# Nanobody variants against an archaeal GYD domain-containing protein

Target, a GYD domain-containing protein from Archaea: MKTYLSVTFSSEGAPPSEVRDRLMQIGLKAVKGNYDFIYDWGKEPDLEMLLTLADKVHTALKGMDVLFSLETI

Starting nanobody: EVQLVESGGGLVQPGGSLRLSCAASGFTISTAFMAWYRQAPGKGRELVAGIVNEYMTVYADSVKGRFTISRDNAKNTLYLQMNSLRPEDTAVYYCAATFRRSLSASEDPDYWGQGTLVTVSS

A model of the two together, with the target as the first chain:
């Protein structure tokens, strides 16, 4: 399974390069196309693993004035 | 007492659409992992879609891009919008709730609705 991250940037928020760097520090990889990141579990994550990733992204982006959503498939 | 009541199932042609509803009572749906499961004849129950929290949704690969899970917290109701329906989507669809205090390795829900039958046939 994979989790896809969509980010909406603001001109008054953090630069996209800083957002990218923080997300990569927690294990996400940028994918082809702007604003899209991926986390590859390599297996089927349980609910606790999914909640932990959502919390990590929330914490990493706190104060950067961006919106985000996560979709696991 | 926790109750989940599904509605909106029925007979539809391939390519058609249905919207399932799940009215919840006895708890606030925003405090739980809310999900739709389905069970086809002769198969086990499988996760179709879930709302993990305000940031994350989950979908089975087989429904990607065709189904959309949503909720209305004011109505305490979970929805599943099903578009581009296929015969293989034929199943009993269940609303389910999992409370966040403890997660099992099987991820079995704590509560199930009675189910609503969706039949996709020409």
């Amino acid at each position: 399974m994979k989790t896809y991250l969509s980010v909406t940037f603001s001109s008054e928020g953090a630069p996209p390069s800083e957002v990218r760097d923080r997300l990569m520090q927690i294990g996400l990889k940028a994918v082809k196309g702007n604003y899209d990141f991926i986390y590859d579990w390599g297996k089927e994550p349980d609910l606790e693993m999914l909640l932990t990733l959502a919390d990590k992204v929330h914490t990493a982006l706190k104060g950067m004035d961006v919106l985000f959503s996560l979709e696991t498939i | 007492e926790v109750q989940l009541v599904e509605s909106g199932g029925g007979l539809v042609q391939p390519g058609g659409s249905l919207r399932l509803s799940c009215a919840a009572s006895g708890f606030t749906i925003s405090t739980a992992f809310m999900a739709w499961y389905r069970q086809a004849p002769g198969k086990g129950r499988e996760l179709v879609a879930g709302i993990v929290n305000e940031y994350m949704t989950v979908y089975a690969d087989s429904v990607k891009g065709r189904f959309t899970i949503s909720r209305d917290n004011a109505k305490n109701t979970l929805y599943l919008q099903m578009n581009s329906l296929r015969p293989e989507d034929t199943a009993v669809y269940y609303c389910a709730a999992t409370f966040r205090r403890s997660l099992s390795a099987s991820e079995d829900p704590d509560y199930w609705g009675q189910g609503t039958l969706v039949t996709v046939s020409s």

The site on the target comprised a largely hydrophobic helix face (L47, E48, L50, L51, L53, A54, H58), the acidic loop before it (E44 to D46) and a strand (F68 to I73). The nanobody's CDR2 paired with that strand through backbone hydrogen bonds and laid side chains against the helix.

All structures and outcomes here were computed, and none was confirmed by experiment. Numbering is sequential along each chain rather than by an antibody scheme, and residues below are the nanobody's unless marked as the target's. Each trial modified the working design, meaning the best so far, and was compared with it.

1. V58P/L103I/E107D. V58 had grazed target M1, L50 and T72, L103 had grazed target L47, and E107 had no steady partner. Predicted binding was much weaker. The variant could not be placed reliably, perhaps because proline distorted the CDR2 strand.

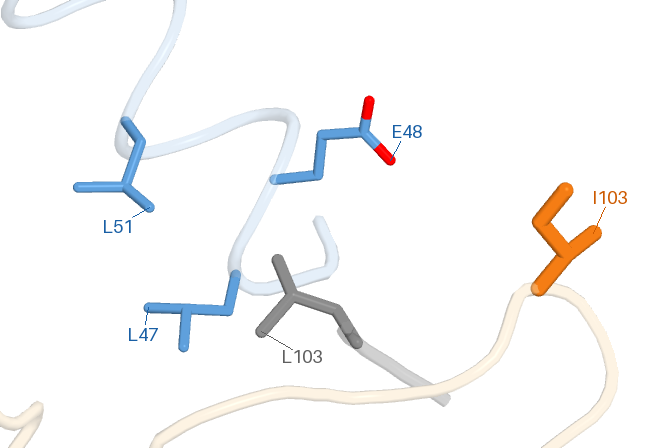
L103I overlaid on the earlier pose, with the old side chain gray, the new one orange and target L47, E48 and L51 blue. Throughout, dashed lines are the polar contacts of just the one model drawn; a bond that most other predictions lack is treated as absent in the text.

2. N53V/Y55N/E107H. Y55 had rested against target H58 and F68 and hydrogen-bonded to the histidine, while N53 lay near target L51 and A54. The modelled interaction got much weaker. No dependable complex emerged, and losing the aromatic ring was a plausible cause.

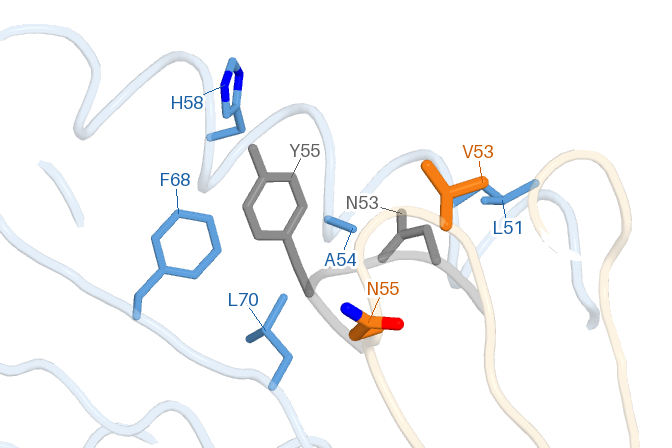
Y55N and N53V overlaid on the earlier pose, near target L51, A54, H58 and F68.

3. M56Y/V58S. M56 had nestled among target L50, L53 and L70, with V58 at the margin. This was a far poorer predicted binder. Its placement was uncertain; a rigid ring may not fit where flexible methionine did.

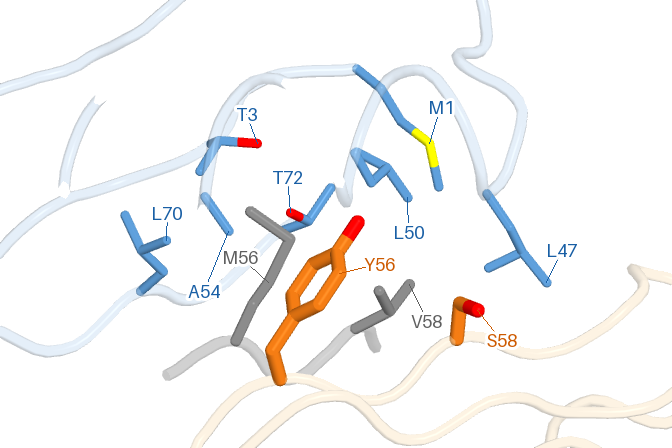
M56Y and V58S with target L50, L70 and T72.

4. N53I/T57L/Y59L. N53 had skimmed the helix, T57 had paired with the backbone of target L70 and T72, and Y59 had leaned on target E71. The variant was predicted to bind more tightly and became the working design. Strand pairing persisted, I53 met target L51, M56 reached target A54, D61 reached target I73, and R101 gained a backbone bond to target L47, although Y55 left target H58. Added hydrophobic contact may have helped, but no mutation was tested alone.

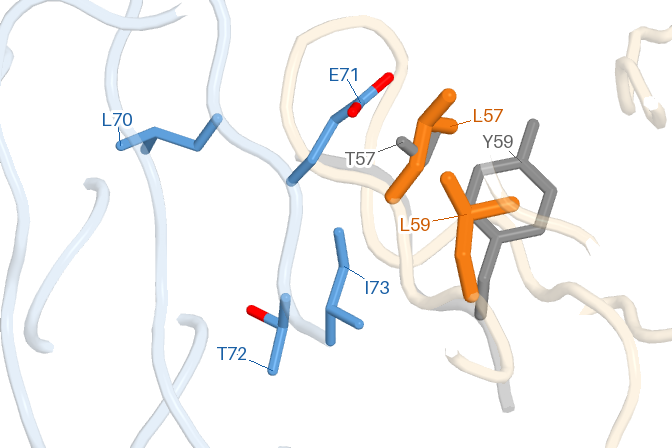
T57L and Y59L along target L70 to I73.

5. I53V/R101E. Both old residues had touched target L51, and R101 had also made a salt bridge to target E48 and backbone bonds to target L47 and E48. The modelled interaction got weaker. V53 only brushed the helix, E101 had no steady partner, and neighbouring CDR3 contacts were lost. Repulsion from target E48 probably contributed.

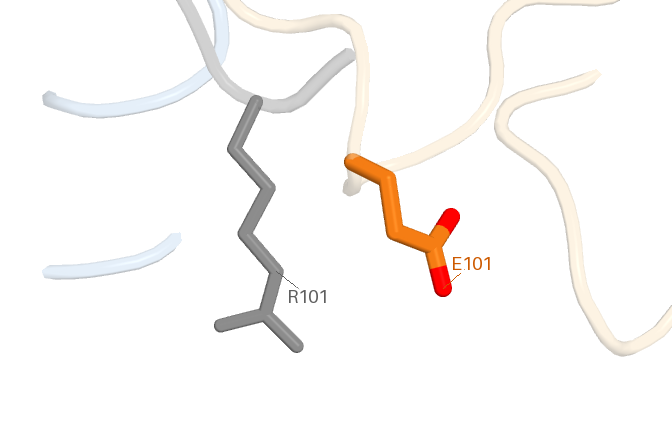
R101E, with the earlier nanobody overlaid on the new pose and no target residue close enough to draw.

6. Y55F/T98L/A105K. Y55 had contacted target F68, T98 had grazed target L47, and A105 had sat against target M1 and E44. Predicted binding fell sharply. Without a trustworthy pose the cause stayed unclear, though the larger residues may have crowded CDR3.

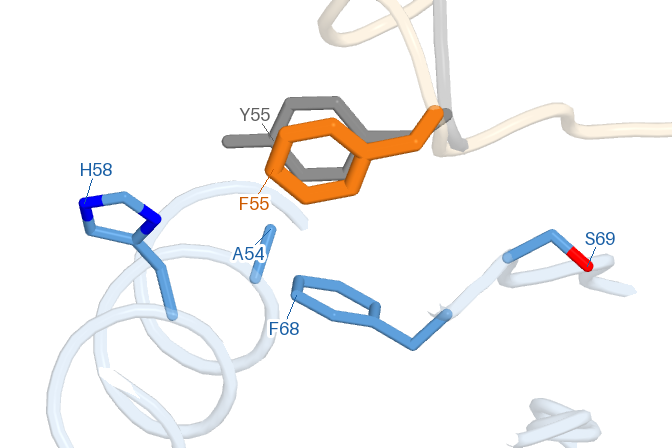
Y55F with target A54, H58, F68 and S69.

7. M56T/S106N. M56 had lain against target L50, A54 and L70, and S106 had hydrogen-bonded to target E44. The result was a far poorer predicted binder with no settled placement. Threonine was probably too short and polar to fill the space between helix and strand.

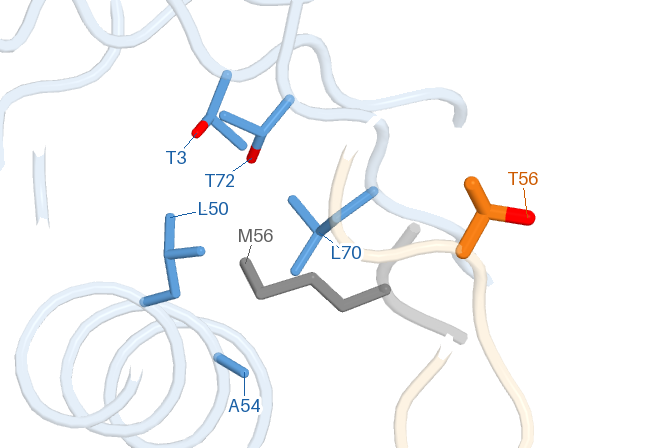
M56T overlaid on the earlier pose, near target L50, A54 and L70.

8. M56I/L57R. M56 had spanned helix and strand, while L57 paired with target L70 and T72. The variant was predicted to bind more weakly. R57 kept the backbone bonds, but I56 touched only target A54, and V52 lost target L50. This suggested that reach mattered at 56 as well as hydrophobicity.

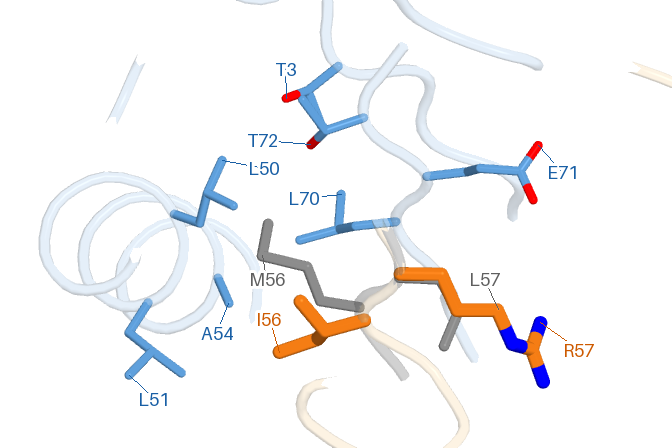
M56I and L57R with target L50, A54, L70 and T72.

9. L59Y/L103G. L59 had touched target E71, and L103 had met target L47 through both packing and a backbone bond. The modelled interaction weakened greatly. Y59 kept the strand contacts, whereas G103 merely brushed target E48 and R101 lost its backbone bonds. Glycine probably loosened CDR3.

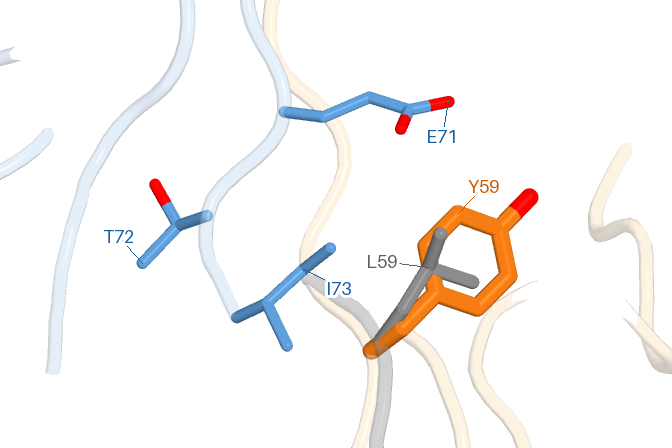
L59Y beside target E71, T72 and I73.

10. I53D/S102K. I53 had rested on target L51, and S102 had grazed target D46. Binding was predicted to be much weaker, and no reliable complex formed. Placing a carboxylate against the hydrophobic helix face may have been costly.

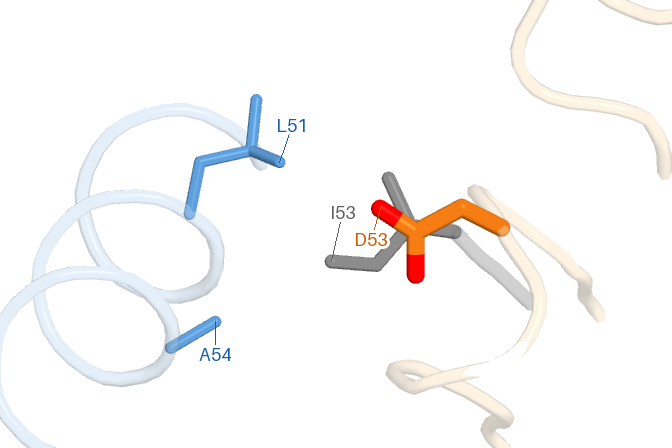
I53D overlaid on the earlier pose, near target L51 and A54.

11. L59Y/S106R. L59 had lain along target E71, and S106 had bonded to target E44. This gave a far poorer predicted binder, with an unresolved pose. Tyrosine had been accommodated at 59 before, so suspicion fell on the bulky arginine, despite the acidic loop nearby.

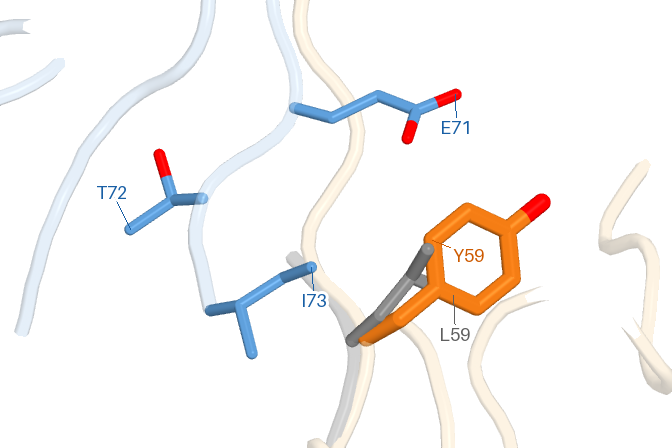
L59Y with target E71, T72 and I73.

12. I53N/A105P. I53 had touched target L51, and A105 had contacted target M1 and E44. The modelled interaction got stronger, and this became the working design. N53, the starting residue, kept contact with target L51, while P105 lay against target L47 and L50. Y55, V58 and T98 gained packing against target H58, T72 and L47 respectively, though M56 and L103 lost some. Proline plausibly stiffened CDR3 while covering the leucines, but its share could not be separated from that of N53.

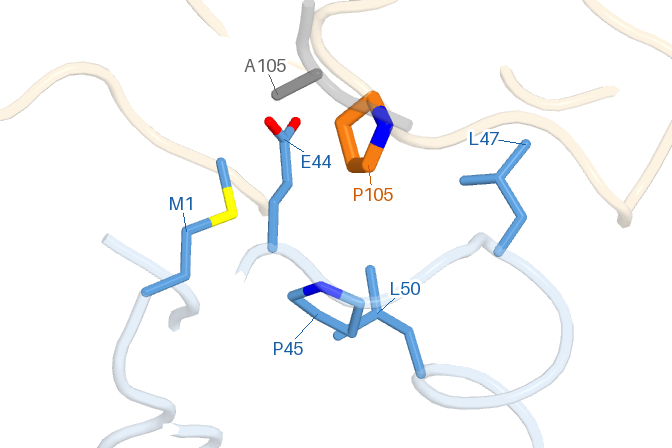
A105P with target M1, E44, L47 and L50.

13. V52M/V58Q/T98W. V52 had sat against target L50 and L51, V58 against target T72, and T98 against target L47. The variant was predicted to bind far more weakly and could not be positioned with confidence. Every replacement was larger, which suggested crowding.

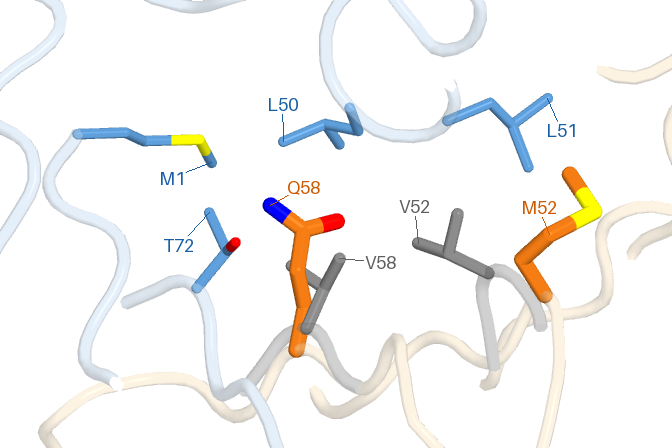
V52M and V58Q overlaid on the earlier pose, near target M1, L50, L51 and T72.

14. L57Y/L59I. Both leucines had made backbone bonds to the target strand, and L59 also touched target E71. Predicted binding dropped steeply, leaving no credible pose. The earlier contacts, mostly through backbone, did not explain why.

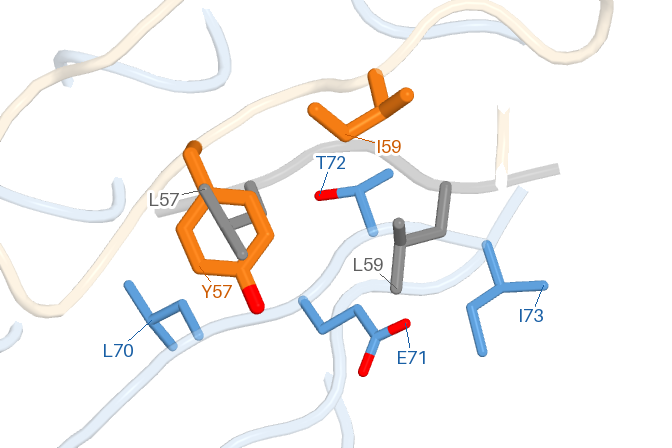
L57Y and L59I along target L70 to I73.

15. V52P/L103V. V52 had covered target L50 and L51, and the L103 backbone had bonded to target L47. The modelled interaction became much weaker and its geometry uncertain. Proline, which lacks an amide hydrogen, or beta-branched valine may have altered the loop backbones.

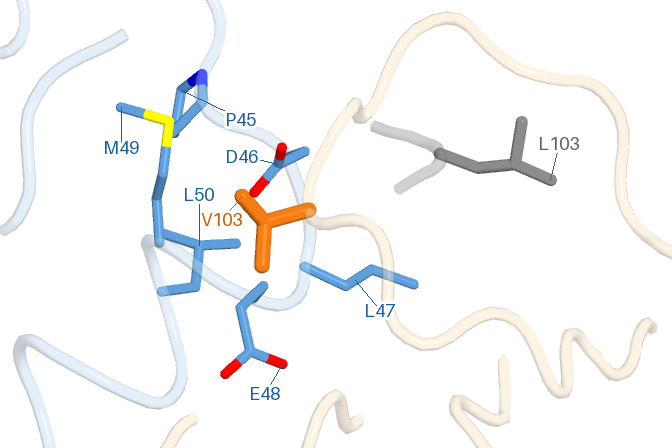
L103V overlaid on the earlier pose, near target P45 to L50.

16. Y55F/L59T/S102N. Y55 had touched target H58 and F68, L59 had touched target E71, and S102 had skimmed target D46. The variant was a far poorer predicted binder, with no dependable placement. Together with trial 6, this hinted that the tyrosine hydroxyl mattered, although it made no hydrogen bond to the target in the working design.

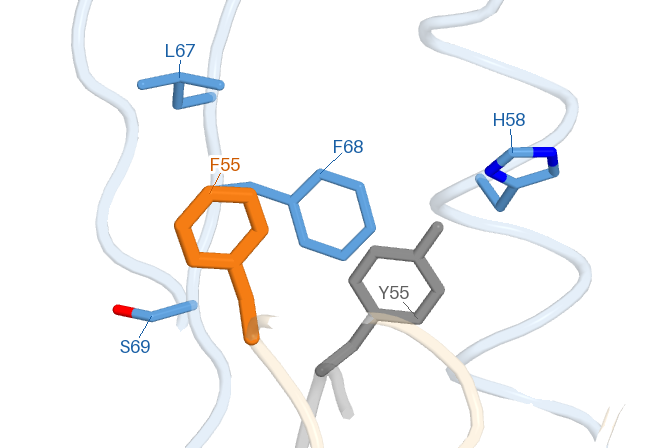
Y55F with target H58, L67, F68 and S69.

17. N53L/L103N. N53 had contacted target L51, and L103 had bonded to the backbone of target L47. Much weaker binding was predicted, and the pose was unreliable. Since position 53 had accepted hydrophobic isoleucine, losing L103 seemed the likelier cause.

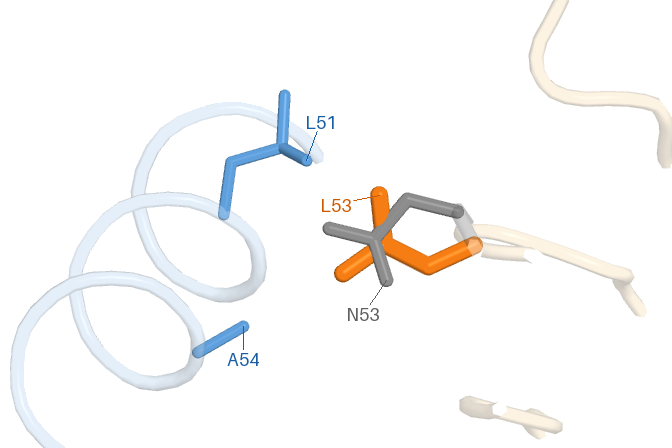
N53L beside target L51 and A54.

18. L59N/S106N. L59 had leaned on target E71, and S106 had hydrogen-bonded to target E44. Predicted binding was essentially unchanged, and the working design was kept. Each asparagine hydrogen-bonded to the corresponding glutamate, perhaps offsetting losses elsewhere, including a bond from K64 to target Y35. This tolerance also pointed to M56T as the likelier problem in trial 7.

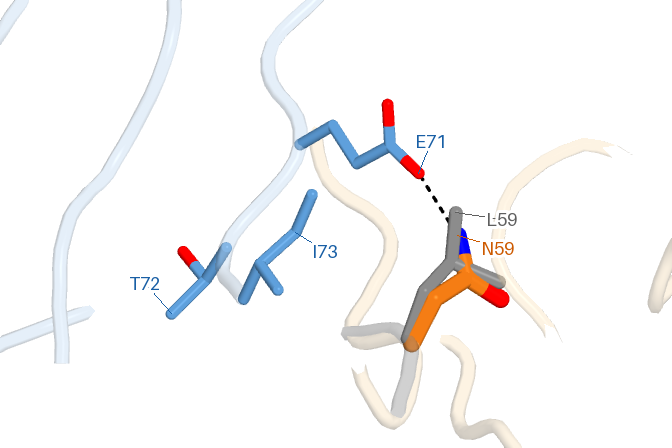
L59N beside target E71, T72 and I73.

19. Y55H/V58L. Y55 had lain against target H58 and F68, and V58 against target T72. The modelled interaction got far weaker, with no well-defined complex. The smaller, more polar ring or the longer leucine could have been responsible.

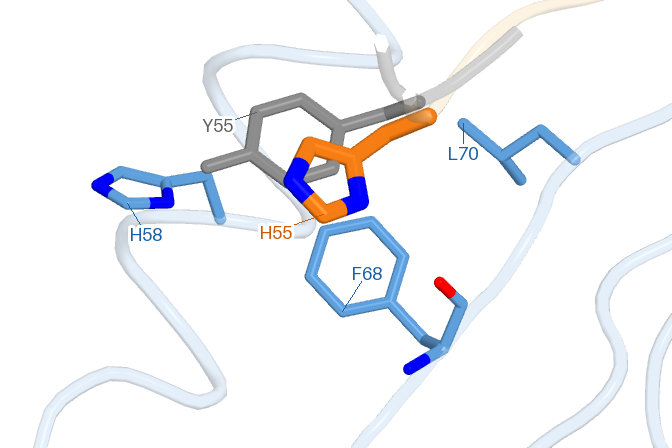
Y55H with target H58, F68 and L70.

The best design overall came from trial 12. It carried T57L/Y59L/A105P and was predicted to bind much more tightly than the start.

Final nanobody: EVQLVESGGGLVQPGGSLRLSCAASGFTISTAFMAWYRQAPGKGRELVAGIVNEYMLVLADSVKGRFTISRDNAKNTLYLQMNSLRPEDTAVYYCAATFRRSLSPSEDPDYWGQGTLVTVSS

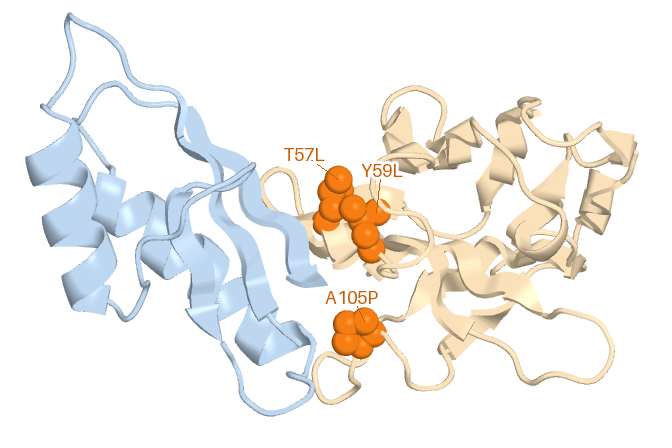
The final complex, with the target pale blue, the nanobody pale orange and the side chains that differ from the start as orange spheres.

The predictions favoured a binder that paired its backbone at 55, 57 and 59 with target L70 and T72 while covering the helix leucines. In CDR2 they preferred compact valines at 52 and 58, tyrosine at 55 and long, flexible methionine at 56. Leucine suited 57, leucine or asparagine suited 59, and 53 accepted asparagine or isoleucine. In CDR3 they favoured arginine at 101 opposite target E48, leucine at 103, proline at 105 against target L47 and L50, and a small hydrogen-bonding residue at 106 for target E44.

Weaker predicted binding accompanied acidic residues at 53 or 101, proline at 52 or 58, bulky residues at 98, 105 or 106, and every replacement tried for Y55, M56 or L103. Because mutations always came in groups, these preferences for single positions remained inferences.